The binder covers a mostly helical surface of a nucleotidyltransferase, where acidic side chains lie beside a patch of aromatic and aliphatic ones. It is a nanobody of 118 residues, with three binding loops, CDR1 to CDR3, carried on a framework.

Target sequence: MERLKLRYNDCRNAIKTLKIILDEKYSIIVRDATIQRFEYTFEAFWKFVKEFLREREGIVCNSPKKCFRELFSIGEVIGEKEATKLLEMVDDRNMTSHTYKEEVAQILFNWINGYYKLMEKTISKLDILMTI

Starting design: QVQLVQSGGGLVQAGGSLRLSCAASVRIEDIRNMGWYRQAPGKQRELVADIYSSGSTFYADSGKGRFTISRDNAKNTVYLQMNRLKPEDTAVYYCHAILGSDDVDIAWGQGTQVTVSS

Computed backbone of the complex, before any changes:
Amino acid sequence: MERLKLRYNDCRNAIKTLKIILDEKYSIIVRDATIQRFEYTFEAFWKFVKEFLREREGIVCNSPKKCFRELFSIGEVIGEKEATKLLEMVDDRNMTSHTYKEEVAQILFNWINGYYKLMEKTISKLDILMTI
Amino acid sequence: QVQLVQSGGGLVQAGGSLRLSCAASVRIEDIRNMGWYRQAPGKQRELVADIYSSGSTFYADSGKGRFTISRDNAKNTVYLQMNRLKPEDTAVYYCHAILGSDDVDIAWGQGTQVTVSS
């Protein structure tokens, strides 16, 4: 339980930093910061989901995609459409290694707002389950 | 090279509707995602809507609730239905496609002018 709360707090802090930069006026510097904050928010988020599944459901998962599939399998948190979007987010996280290409960076930037909303909604639902 | 051919667009009064089409030279099932960007004069190109081969969709806030992206695999075509159009929607609309995650290839359509008069 203490480890789960630490992962939750790390994830909430990362999500907050991502929201702050998403609200900033566009510039190439803001875009690059948004992609970087997405990267570490993604890491904090899937590691929180991993710890939640281990602690509350007794489920072990060792990759982001496996963790998101298991999160769908327990029900009550995400439906099929959200699970599909989370799996797609993993692929887009992997595209961040190509952001030296200007067009790739711009396209990824445009998707991040949707991924932010998905992660925020998911962690909010998990927070409710943690209080039970 | 993947070619994207756009059709649709034009002049419409505020409150009206338009449907944009984007036909691909390859099977759209093999394209990771397709979508629409727009660029108004003096502004940056911005996302309007995206659709993945899975059917997942993303919408920018500016068109959410008014715009619908869809695909027809049989015709290798993606559509953007735009309802309740506003003068602020006036822009050149560009179809795009992303072909893979490892070697990211991006294709763009030629652009289609949409003009919404008040």

Residues are numbered sequentially along each chain, not by an antibody scheme. All structures here are computed, so every effect on binding is a prediction rather than a measurement.

At the start, the binder's CDR1 and CDR2 meet the target's Glu88, Asp92, Trp111 and Tyr115. CDR3 reaches Met95, His98, Glu103, Val104 and Ile107, while the framework rests against Asn110. Each candidate edits the running best and is compared with it.

## Aspartate at 54

What does S54D do in CDR2? The candidate scores below the starting design. The binder's Ser54 hydrogen-bonds to the target's Glu88, and aspartate would put a negative charge beside that carboxylate. Repulsion is a reasonable inference, though the candidate has no reliable modeled placement to confirm it.

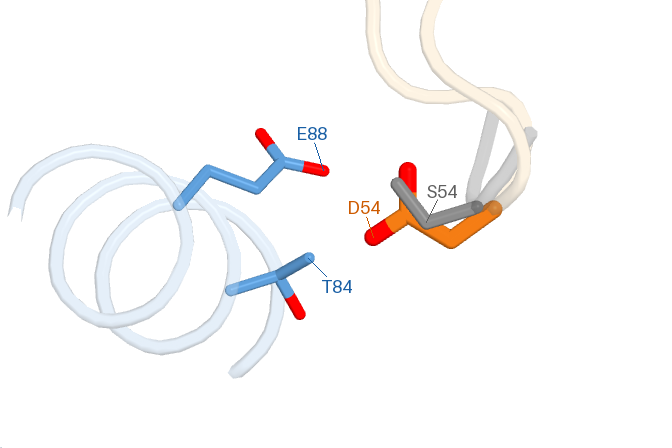
S54D laid onto the earlier design's pose near Thr84 and Glu88, with the old side chain gray, the new one orange and target residues blue. Throughout, dashed lines are the polar contacts of just the one model drawn; some don't hold up in repeat predictions, and the text doesn't count them.

## Isoleucine at 58

How does F58I, also in CDR2, fare? It is predicted to boost binding. The binder's Phe58 lies against the target's Trp111 and Tyr115. Ile58 keeps only the Trp111 contact, while the framework's Tyr37 gains one with the target's Ile107. A smaller hydrophobic side chain may let the surfaces settle together more comfortably. F58I is carried forward.

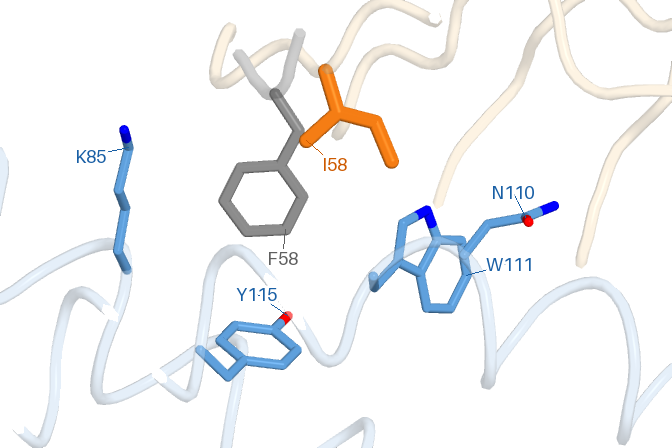
F58I with the target's Lys85, Asn110, Trp111 and Tyr115.

## Asparagine at 32

What happens in CDR1 with R32N? Predicted binding is much weaker. The binder's Arg32 forms a salt bridge with the target's Asp92, and asparagine has neither the charge nor the reach to reproduce it. That loss is the likely cause, although the candidate's position on the target is uncertain.

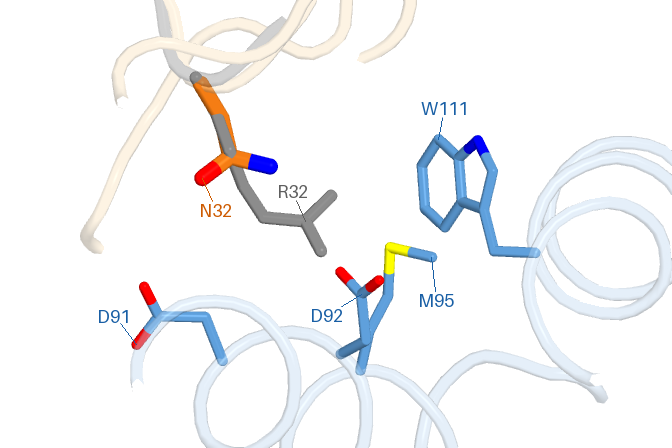
R32N laid onto the earlier pose, with the target's Asp91, Asp92, Met95 and Trp111.

## Tryptophan at 52

And Y52W, in CDR2? The calculation strongly disfavors it. The binder's Tyr52 rests against the target's Glu88 and Trp111, and its hydroxyl hydrogen-bonds to Asp92. Tryptophan is bulkier and lacks that polar tip, so it may fit poorly and leave Asp92 unserved. No dependable pose emerges to test the idea.

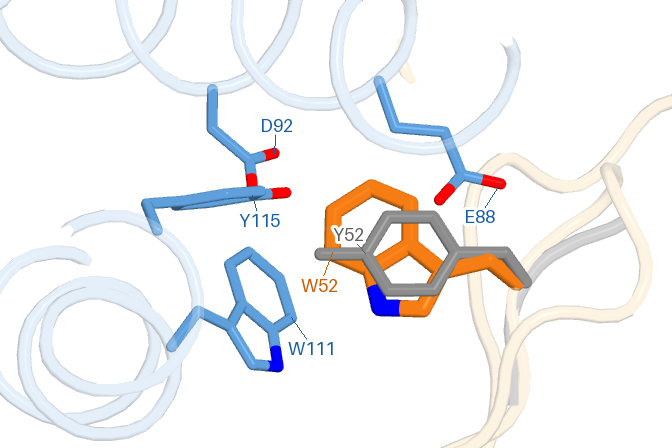
Y52W laid onto the earlier pose, with the target's Glu88, Asp92, Trp111 and Tyr115.

## Glycine at 32, threonine at 50

What comes of R32G+D50T, spanning CDR1 and CDR2? The pair scores far below the running best. Glycine cannot make the salt bridge from the binder's Arg32 to the target's Asp92, and threonine replaces Asp50, which touches and hydrogen-bonds to the target's Trp111. The complex is not modeled with confidence. The result echoes R32N, but the share due to D50T is unknown.

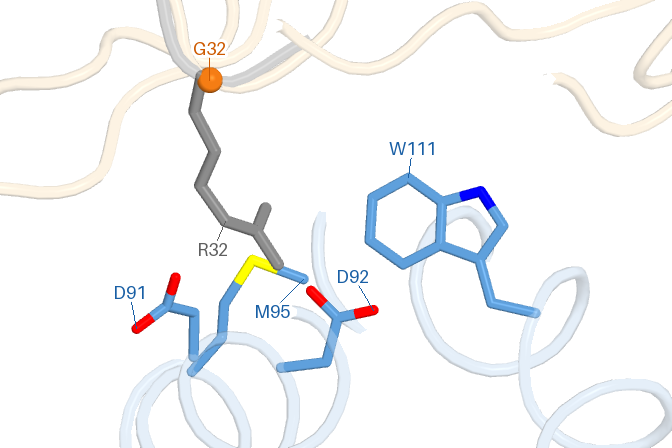
R32G laid onto the earlier pose, with the target's Asp91, Asp92, Met95 and Trp111.

## Position 54 alongside Ile58

How does S54D behave now that Ile58 is present? It is expected to hurt a great deal. The binder's Ser54 still hydrogen-bonds to the target's Glu88 in the running best, and the aspartate version again finds no clear placement. The same result in both settings strengthens the case for a charge clash.

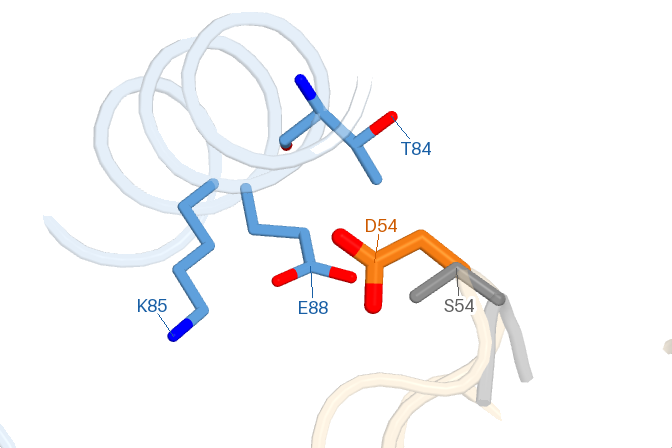
S54D laid onto the earlier pose, with the target's Thr84, Lys85 and Glu88.

## Threonine at 103

What does D103T do in CDR3? Predicted binding is essentially unchanged. The binder's Asp103 only grazes the target's His98, and threonine makes no lasting contact, so little seems to be at stake here. The running best keeps its aspartate.

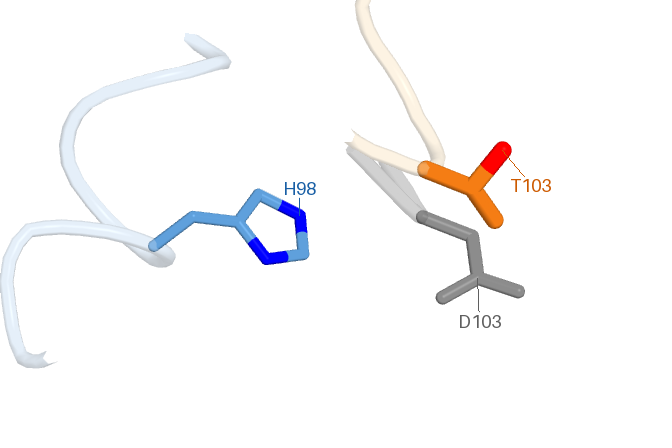
D103T with the target's His98.

## Tyrosine at 54

How does S54Y compare with the running best? It scores below it. The binder's Tyr54 spreads over the target's Thr84, Leu87 and Glu88, and its neighbor Tyr52 gains packing against Asp92, but the serine's hydrogen bond to Glu88 is gone. Both tyrosine and aspartate give up the serine hydroxyl, which suggests that a small, well-placed donor is worth more here than added surface.

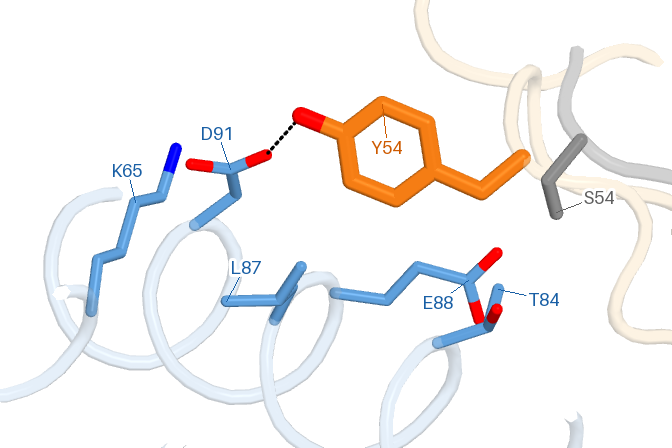
S54Y with the target's Lys65, Thr84, Leu87, Glu88 and Asp91.

## Valine at 98

What about I98V, at the base of CDR3? The calculation is indifferent to it. The binder's Ile98 sits against the target's Ile107, and valine, one carbon smaller, does the same. That carbon appears dispensable, but with no gain the edit is left behind.

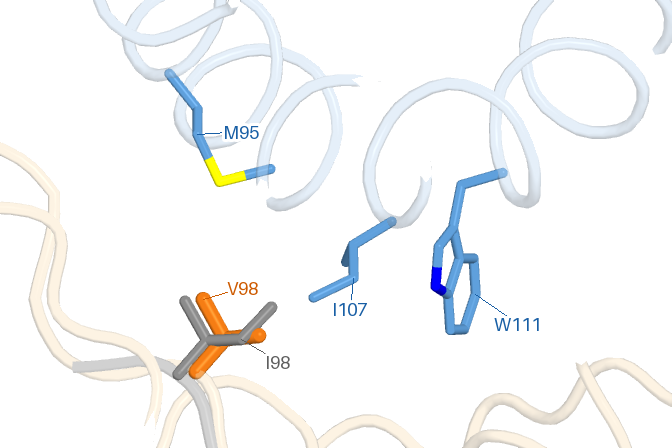
I98V with the target's Met95, Ile107 and Trp111.

## Arginine at 52

What does Y52R bring to CDR2? Predicted binding is much stronger. Like tyrosine, the binder's Arg52 lies along the target's Glu88 and Trp111, but the hydrogen bond to Asp92 becomes a salt bridge, and it also hydrogen-bonds to Tyr115. A long stem with a positive tip plausibly suits this border between aromatic and acidic residues, where tryptophan offers mostly bulk.

The framework engages further too: Tyr37 touches the target's Glu103 and hydrogen-bonds to its backbone, and Arg45 makes a backbone hydrogen bond with Gln106. The gain comes despite losing the binder's Ser56 bond to Glu88 and the packing of Asp50 on Trp111 and Ile98 on Ile107. Y52R joins F58I in the running best.

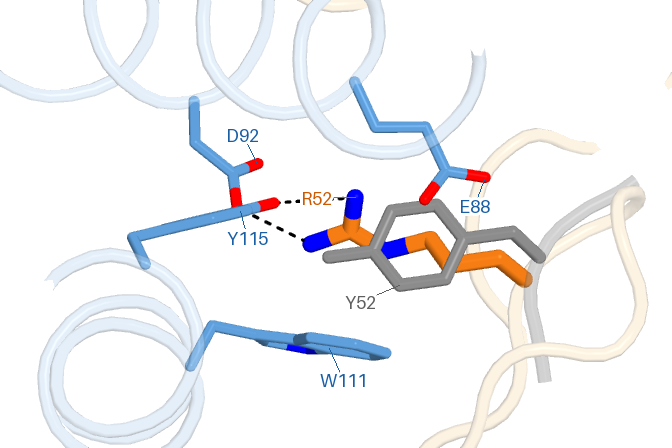
Y52R with the target's Glu88, Asp92, Trp111 and Tyr115.

## Lysine at 101

What follows from S101K in CDR3? It is predicted to diminish binding. The binder's Ser101 nestles against the target's Asp91, whereas lysine forms no salt bridge there and merely brushes His98. The framework's Tyr37 loses its hold on the target's Glu103 and Ile107. Although the binder's Asp50 and Ile98 now meet Ile107, and Ser56 bonds to Glu88 again, these apparently do not compensate. A positive charge seems to need the right geometry as well as an acid nearby.

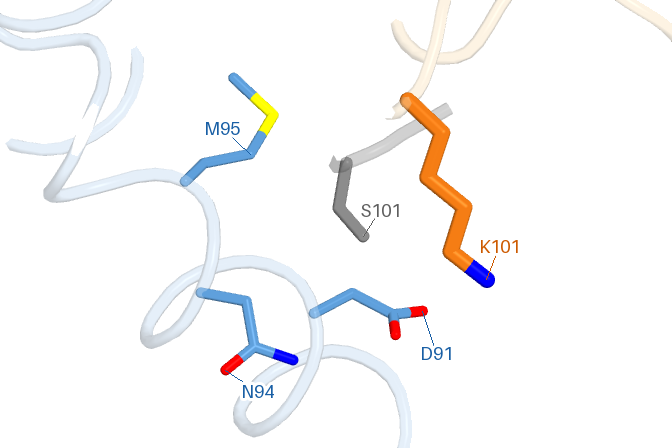
S101K with the target's Asp91, Asn94 and Met95.

## Tyrosine at 58

Where does I58Y leave the design? Far below the running best. The binder's Ile58 contacts the target's Asn110 and Trp111, while tyrosine keeps Trp111 and hydrogen-bonds to Glu88. Meanwhile the framework loses its hydrogen bonds from Tyr37 to the target's Glu103, and from Arg45 and Leu47 to Gln106. Since isoleucine also scores above phenylalanine, a ring here may keep the framework from seating well.

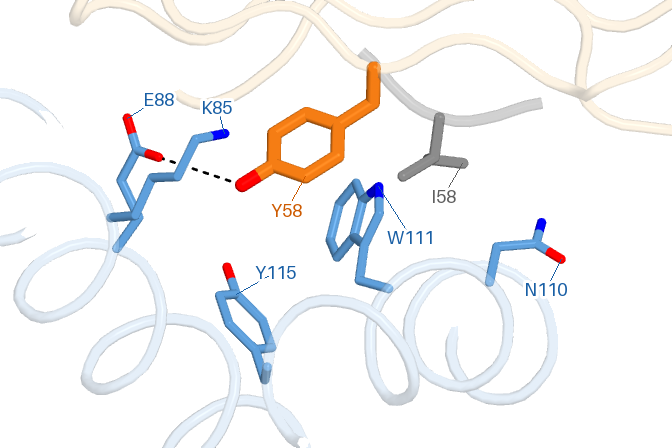
I58Y with the target's Lys85, Glu88, Asn110, Trp111 and Tyr115.

## Tyrosine at 102

How does D102Y play out in CDR3? It scores about level with the running best. The binder's Asp102 has a backbone hydrogen bond with the target's His98, and tyrosine makes only glancing contact there. The contacts do not explain why losing the bond costs so little. The edit is not kept.

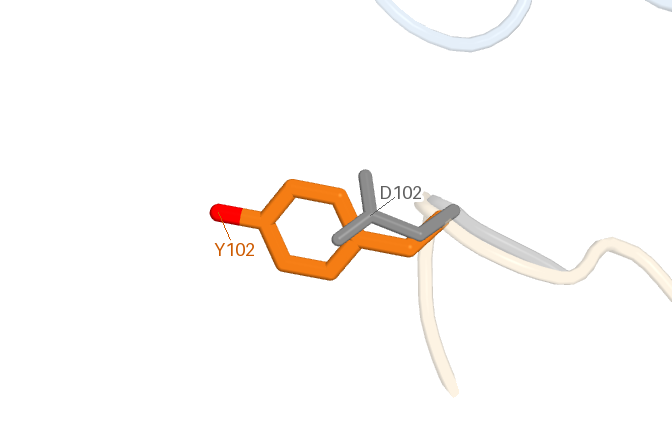
D102Y, with no target residue close enough to be drawn.

## Histidine at 33, glutamine at 59

What is the effect of N33H+Y59Q, in CDR1 and CDR2? The pair is expected to help. The binder's Asn33 hardly reaches the target's Ile107 and Trp111, whereas His33 fits against both, touches Met95 and hydrogen-bonds to Asp92. Gln59, like the tyrosine before it, only skims the target's Asn110.

The binder's Arg32 leaves Asp92 and Met95 for a salt bridge with Asp91, which also brings it near the like charge of the target's Lys65. Ser54 adds a backbone hydrogen bond with Glu88. The contacts point toward histidine, a ring that can both pack and donate a hydrogen bond, but neither edit is tested alone. Both are carried forward.

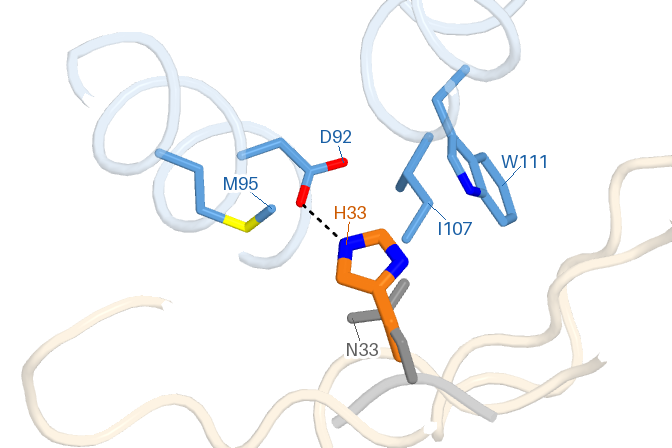
N33H with the target's Asp92, Met95, Ile107 and Trp111.

## Valine at 53

What changes with S53V in CDR2? Predicted binding stays about the same. Serine and valine alike make only marginal contact with the target's Glu88, so this binder position seems to contribute little despite lying between Arg52 and Ser54. The serine stays.

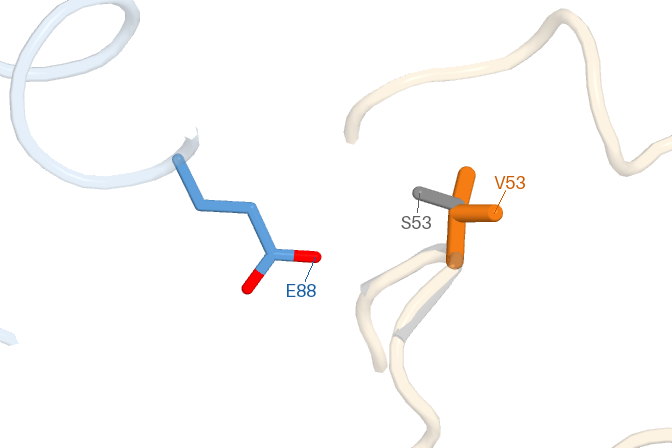
S53V with the target's Glu88.

## Leucine at 104

And V104L, in CDR3? It is expected neither to help nor to hurt. The binder's Val104 contacts the target's Met95, His98 and Val104. Leucine keeps only His98 among these, but the backbone hydrogen bond with the target's Lys101 survives, which may explain the tolerance. The running best retains valine.

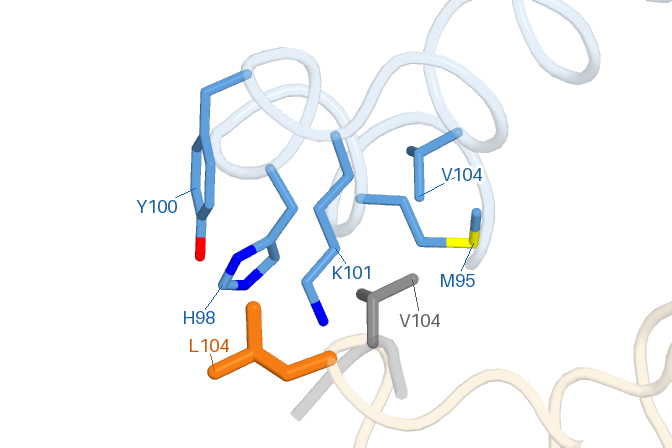
V104L with the target's Met95, His98, Tyr100, Lys101 and Val104.

## Methionine at 33, leucine at 50

How does H33M+D50L fare across CDR1 and CDR2? It is strongly disfavored by the calculation. Both new side chains lie against the target's Ile107 and Trp111, but the hydrogen bonds from the binder's His33 to Asp92 and Asp50 to Trp111 disappear, as does the His33 contact with Met95. Arg32 loses its salt bridge with Asp91, and Tyr37 its bond to Glu103.

The binder's Arg52 gains a salt bridge with Glu88, Arg32 returns to Met95 and Ile98 to Ile107, evidently without making up the difference. Trading polar partners for hydrophobic ones seems costly here, though the cost cannot be divided between the edits.

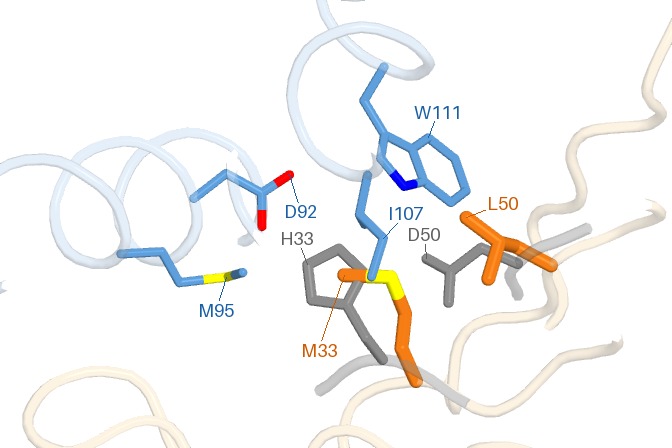
H33M+D50L with the target's Asp92, Met95, Ile107 and Trp111.

The best design overall carries N33H+Y52R+I58 in its interface core along with Gln59, the result of F58I, then Y52R, then N33H+Y59Q. It scores far above the starting design, and its interface is modeled with confidence.

Final design: QVQLVQSGGGLVQAGGSLRLSCAASVRIEDIRHMGWYRQAPGKQRELVADIRSSGSTIQADSGKGRFTISRDNAKNTVYLQMNRLKPEDTAVYYCHAILGSDDVDIAWGQGTQVTVSS

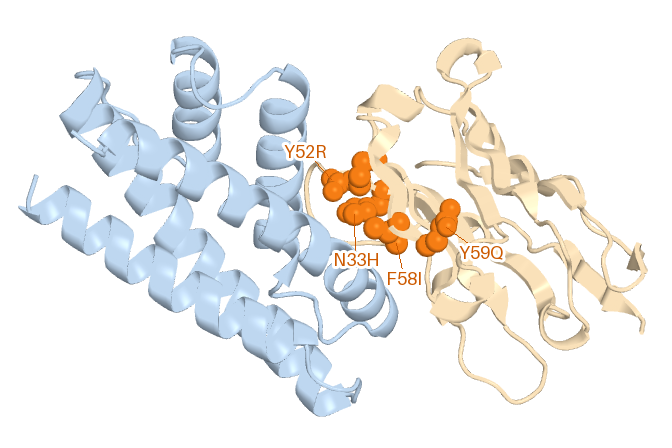
The whole final complex, with the target pale blue, the binder pale orange and side chains that differ from the start as orange spheres.

What does this target want from a binder? The predictions favor positive charges and hydrogen-bond donors facing its Glu88, Asp91 and Asp92. That means arginine at binder positions 32 and 52, serine at 54, and probably histidine at 33. Around the target's Trp111, they favor a compact, branched hydrophobe at binder position 58. Asp50 is worth retaining as a polar partner for that ring, though it is only ever edited in pairs.

The favored models also keep the framework's Tyr37, Arg45 and Leu47 seated along the target's Glu103, Gln106 and Ile107, while CDR3 covers Met95, His98 and Lys101. Binder positions 53, 98, 102, 103 and 104 tolerate the edits tried without a predicted gain.

The calculations argue against removing the arginine at 32, an acid or a large ring at 54, tryptophan at 52, an aromatic at 58, lysine at 101, and making 33 and 50 hydrophobic together. On this surface, added packing is predicted to be a poor exchange for well-placed polar contacts.